# Shaping a minibinder against a PTS EIIA domain

A histidine on a strand lies among arginines and leucines on one face of our target, a PTS EIIA type-2 domain-containing protein from Devosiaceae. All structures and effects described here are computed predictions, and real binding may differ.

The target sequence is: MTIADLLTPDRVLVLEERTDKGSLLRTMATHAAKALLIDAGRLADELLTREELGSTGLGAGVAIPHAQIAEVKHPLGVLALLRNPIDFDAIDEEPVDIVFMLALPTSQAALSALSRTARVLRQEDIAVSLRQADLELNPKKAVSILSAQFSG

The starting binder, a helical design of 83 residues, is: SSDEEEEIMEIIEAIVEEVFEEFGDDEDDEVVFEFAKIFVLDFVAEVLPDSDEDEKKKFARRLYEELVEILRERRRERRRRRR

A model of the two together, with the target as the first chain:
Amino acid sequence: MTIADLLTPDRVLVLEERTDKGSLLRTMATHAAKALLIDAGRLADELLTREELGSTGLGAGVAIPHAQIAEVKHPLGVLALLRNPIDFDAIDEEPVDIVFMLALPTSQAALSALSRTARVLRQEDIAVSLRQADLELNPKKAVSILSAQFSG
Amino acid sequence: SSDEEEEIMEIIEAIVEEVFEEFGDDEDDEVVFEFAKIFVLDFVAEVLPDSDEDEKKKFARRLYEELVEILRERRRERRRRRR
């Protein structure tokens, strides 16, 4: 499995406006639900319910909110870069500006999608590359940045 | 039931294997354990879908403590072999 299987350029968002965790997850759910052909409100509720159980903020400005969805056959991602970092209750107590949302199948196969995404996004050079890229003009750059770091 | 207990142990073992292989010796144990907690919470949400949040968190804490004990020892052993 590669990051290319999780993300397409149309699911790369650069958000200029101030937001909060709840509003962000609802927005990201809209983009994922469109690709999955499921109800966006339901997906948003699943994301928020899982996040309330325990934060998915990994530290270093990164979070991986996710939900297991029965209709999902293959993991699907939405990437958001936030110009205004937000509180995500991350383990290092730092604000988050890189959010990778995952819609996951309800099987054990989802473990590797989540762990690989977490490992890649925790790489310092990956995070710097995402923050410096002009993703509004070239969202496919995010896909190539994430795909190039899949060794392991 | 004993089938449920065996399934729980299989999941714990799968989480330990995934985290142990994905995160190397140079990553702080605290970070690795907090990442493993994400998987524990996912499992608890899956197997206790009708329980309230307090029940889920209580069950998750017990699983997390067991998982951390196993993961800490495996990481300690890996570090010893590399010295």

The binder's first helix lies against the target's S115, R116 and R119, and its second reaches toward R50, H66 and L111. Each round mutates the working design, the best so far, and is compared with it.

## Round 1

Is the binder predicted to bind better with A14→Q, E22→K, E27→L and E46→Q? No, far worse, with no reliable pose.

Binder A14 and E46 only graze the target, but E22 forms salt bridges with target R116 and R119, and E27 with R122. Removing both acids and putting lysine near arginines probably hurts, though the mutations cannot be separated.

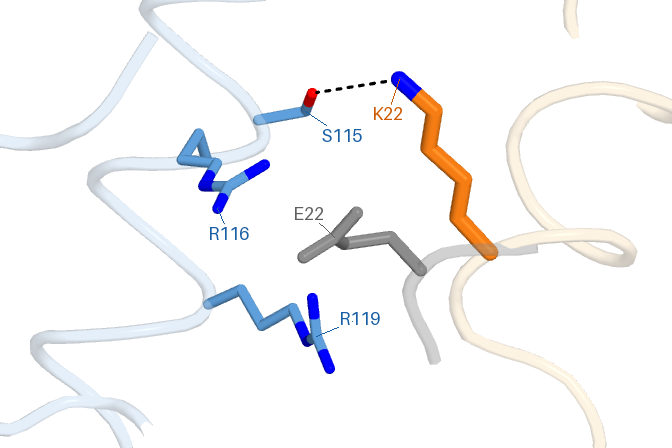
E22→K is shown by target S115, R116 and R119, with the old side chain gray, the new one orange and target residues blue. Here and below, any dashes link polar atoms that lie close in one sampled model; the text follows the consensus of the predictions, so the two can differ.

## Round 2

What do E22→R, E27→D, F35→L and K56→G do to predicted binding? They reduce it sharply, and the model cannot place the binder confidently.

Another positive charge now replaces the acid facing the target's arginines. The other side chains shrink, including F35, which rests on target L58, S115 and A118, and K56, which touches L53 from the third helix.

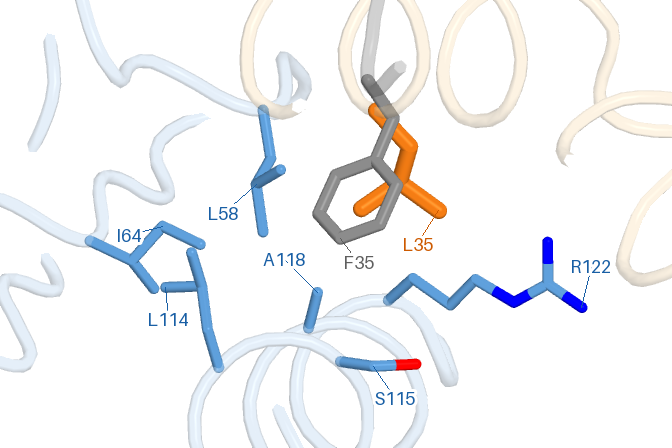
F35→L is shown near target L58, L114, S115 and A118.

## Round 3

What affinity change is expected from F39→M? An increase, so this becomes the working design.

On the second helix, F39 touches target L111, L114 and S115, while methionine keeps only L111. Elsewhere, binder E22 gains packing against R116, F35 against L114 and I38 against T56, although E27 loses its salt bridge. The flexible methionine may let its neighbours settle closer.

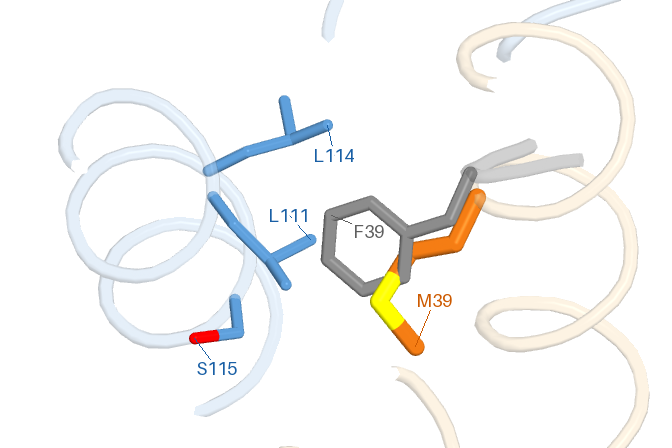
F39→M is shown beside target L111, L114 and S115.

## Round 4

Do E22→P, M39→Q, D42→E and F43→K improve predicted binding? No, it is far worse, and the pose changes.

Positions 22, 39 and 43 lose steady contact. Binder D42 has a salt bridge to target R50 and a hydrogen bond to H66, whereas the longer glutamate meets Q68. Proline may disturb the first helix, and polar replacements probably suit target L111 less than M39 and F43 do.

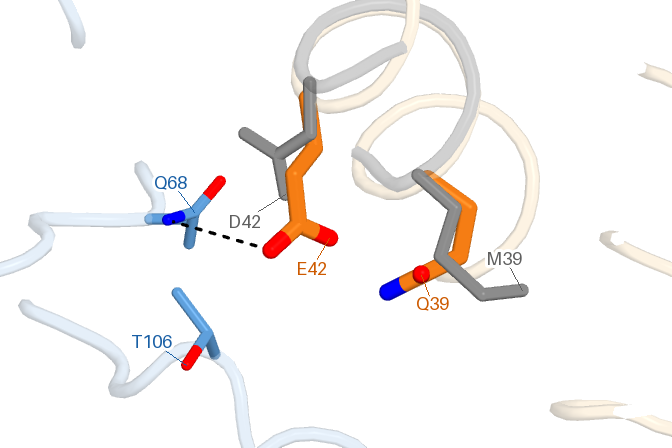
D42→E and M39→Q are shown with target Q68 and T106, the old binder overlaid on the new pose.

## Round 5

How does binding fare in the model with E34→L and D42→Q? It falls steeply, leaving no dependable pose.

Binder E34 lies against target L58 and I91, seemingly reasonable company for leucine. The likelier cost is at 42, where neutral glutamine cannot form the salt bridge to target R50.

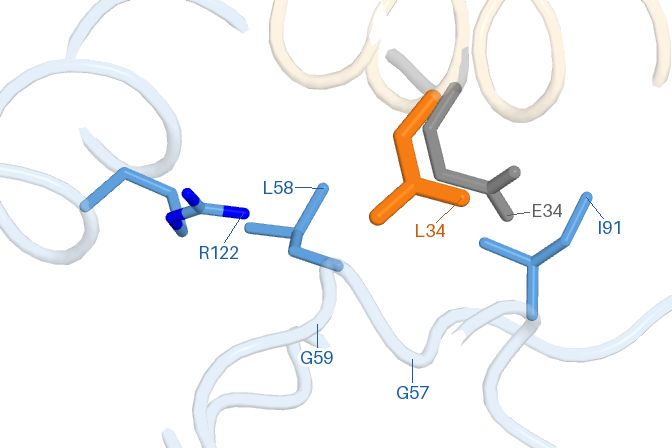
E34→L is overlaid on the earlier pose near target L58 and I91.

## Round 6

What is the expected effect on affinity of E18→V, E22→M, F35→H and D42→Y? A large decrease, with the binder's placement uncertain.

Valine cannot keep E18's hydrogen bond to target S115, and histidine brings polarity toward target L58 and L114. The acids at 22 and 42 also vanish, so several causes are plausible.

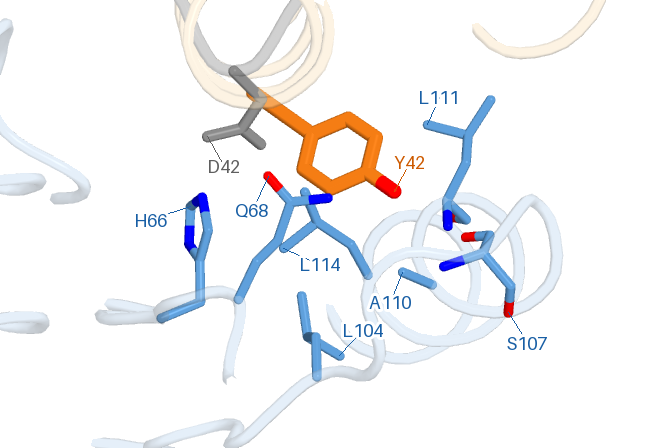
D42→Y is shown near target H66, Q68 and L111.

## Round 7

Should E22→D and D42→K make the binder hold more tightly? No, the prediction is far worse, and no convincing pose emerges.

Aspartate keeps the charge at 22 but has less reach toward target R116 and R119. Lysine at 42 likely repels target R50.

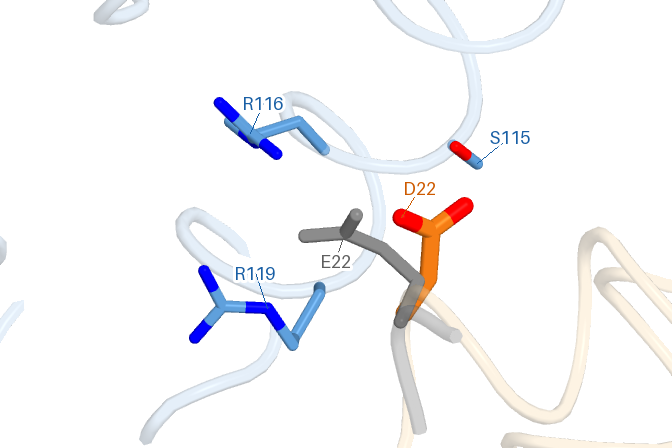
E22→D is overlaid on the earlier pose beside target S115, R116 and R119.

## Round 8

What follows for predicted binding from E18→Q and K57→Q? It is enhanced, and both mutations enter the working design.

Like glutamate, Q18 touches target L111 and hydrogen-bonds to S115. On the third helix, Q57 replaces lysine's packing against target L53 with a hydrogen bond to its backbone. That bond may help, but neither mutation is tested alone.

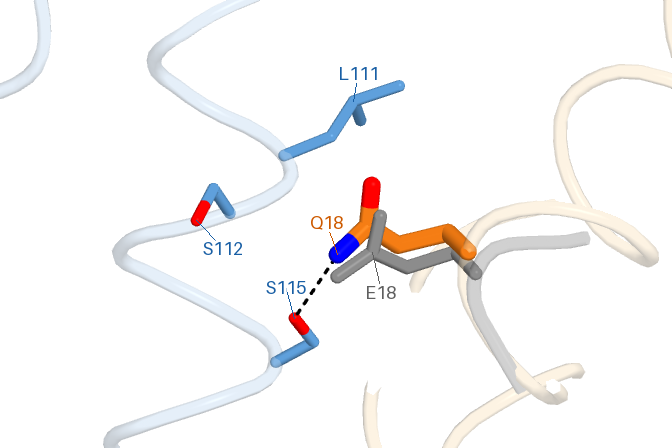
E18→Q is shown with target L111, S112 and S115.

## Round 9

Which way should affinity move with E22→Q and D42→N? Far down, in a prediction that finds no trustworthy pose.

These amides preserve the acids' shapes but remove their charges. This suggests that shape alone is insufficient opposite target R50, R116 and R119.

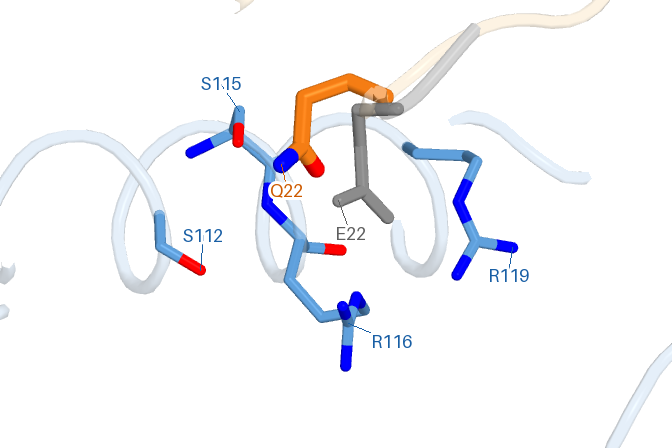
E22→Q is overlaid on the earlier pose near target S115, R116 and R119.

## Round 10

Is binding predicted to be better with E34→N and D42→R? No, far worse, and the pose is unresolved.

Binder E34 simply leans on target I91. The more suspicious change is at 42, where a bulky, positive arginine replaces the partner of target R50 and H66.

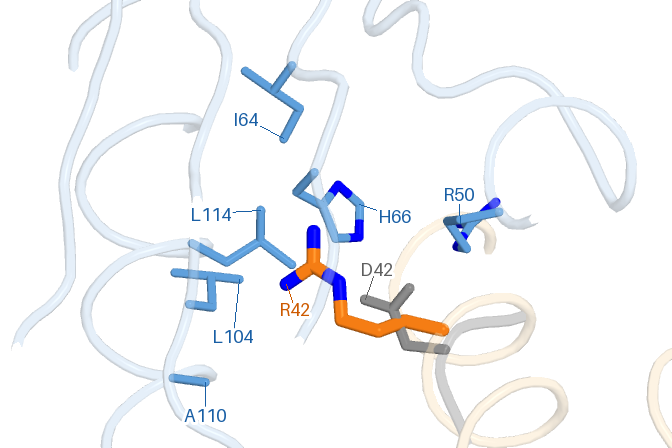
D42→R is overlaid on the earlier pose near target R50 and H66.

## Round 11

What does E30→L mean for modelled binding? A large reduction.

Neither residue at this second-helix position touches the target steadily, so the contacts do not explain the result.

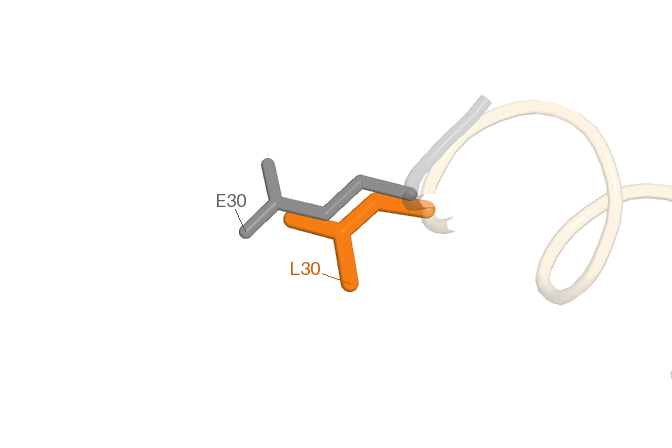
E30→L is shown with no target residue near enough to draw.

## Round 12

How is affinity expected to respond to E22→A, F23→W, I38→N and M39→W? It drops heavily, with no credible pose.

Alanine cannot bridge to the target's arginines, and asparagine is a polar substitute where I38 nestles against target T56, L58 and I64. The tryptophans may crowd target R119, which loop residue F23 touches, and L111, which M39 touches.

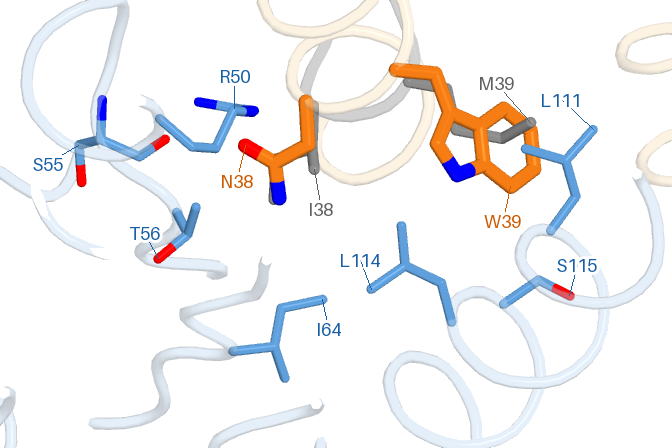
I38→N and M39→W are overlaid on the earlier pose near target T56, I64 and L111.

## Round 13

Does E22→Q alone give better predicted binding? No, far worse.

Glutamine still lies against target S115, R116 and R119 and hydrogen-bonds to R119, but the salt bridges disappear. Binder I38 also slips away from target L58 and I64. With the shape nearly unchanged, this is the clearest sign that the charge at 22 matters.

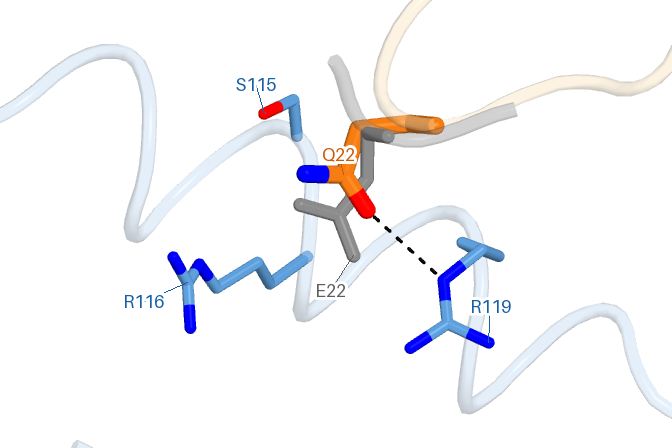
E22→Q is shown against target S115, R116 and R119.

## Round 14

What happens to computed binding with E22→D, E34→N, I38→F and A45→L? It is reduced.

Binder N34 stays on target I91, F38 extends to H66 and L114, and L45 packs against R50 and L53. However, D22 hydrogen-bonds to S115 and R119 without forming salt bridges. Binder Q18 also loses its hydrogen bond, and F23 and F35 lose some packing. The added bulk apparently cannot offset these losses.

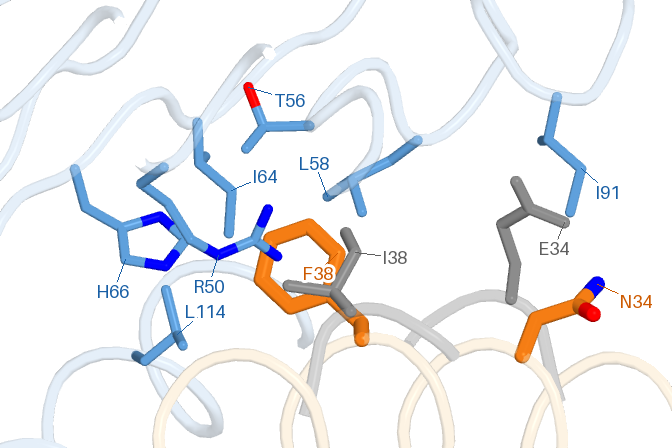
I38→F and E34→N are shown among target T56, L58, H66 and I91.

## Round 15

What affinity change is predicted for I38→E and E53→Y? A large decrease, without a settled pose.

Binder E53 hardly meets the target. I38, however, sits in a largely nonpolar patch formed by target T56, L58 and I64, where burying a charge is probably costly.

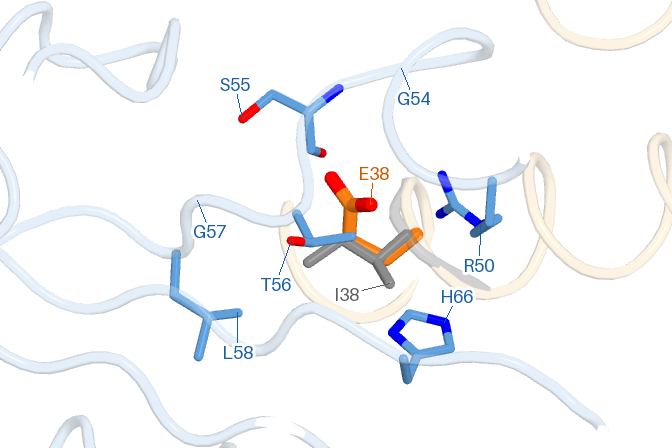
I38→E is overlaid on the earlier pose near target R50, T56 and L58.

## Round 16

Is the binder expected to bind better with Q18→E, E34→A, F35→M and L41→V? Yes, and all four are kept.

The restored E18 retains the hydrogen bond to target S115 and adds contact with S112, while A34 still touches I91. M35 trades A118 for I64, and V41 trades G54 for R50. Elsewhere, binder E27 regains its salt bridge to target R122, and F23 and M39 reach S115, though E22 loses a backbone hydrogen bond and I38 and K56 lose some packing. Slimmer side chains may seat the second helix better, but no single mutation can take the credit.

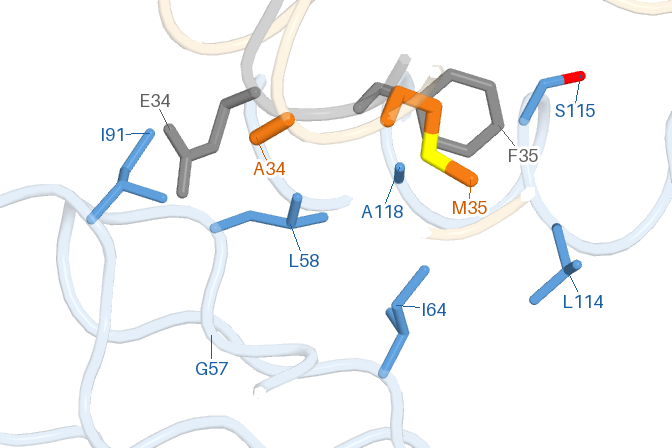
F35→M and E34→A are shown near target I64, I91, L114 and S115.

## What this target wants

The best design carries E34→A, F35→M, F39→M, L41→V and K57→Q. It has a confidently modelled interface and is predicted to bind far better than the start.

Its sequence is: SSDEEEEIMEIIEAIVEEVFEEFGDDEDDEVVFAMAKIMVVDFVAEVLPDSDEDEKQKFARRLYEELVEILRERRRERRRRRR

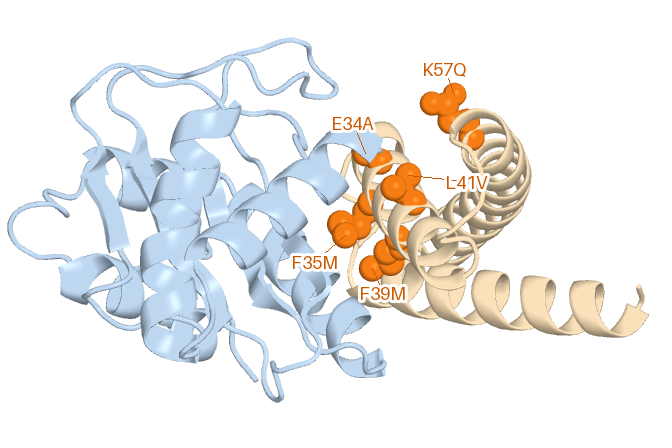
The final complex shows the target in pale blue, the binder in pale orange and the changed side chains as orange spheres.

The predictions favor acids facing the target's arginines. Binder position 22 calls for glutamate, with the charge and reach to bridge R116 and R119. Position 42 appears to want aspartate for target R50 and H66, although it is never mutated alone. Binder E27 adds a less consistent bridge to R122.

Between these charges, the predictions favor moderately sized nonpolar side chains: M35 against target I64 and L114, I38 against T56 and L58, M39 against L111, and V41 against R50 and L53. Binder F23 covers target A118 and R119, alanine suffices at 34, and either glutamate or glutamine at 18 can hydrogen-bond to S115.

On this evidence, avoid neutralising or reversing the charges at 22 and 42, placing polar groups at 35, 38 or 39, and assuming that a residue outside the interface, such as binder E30, is free to change.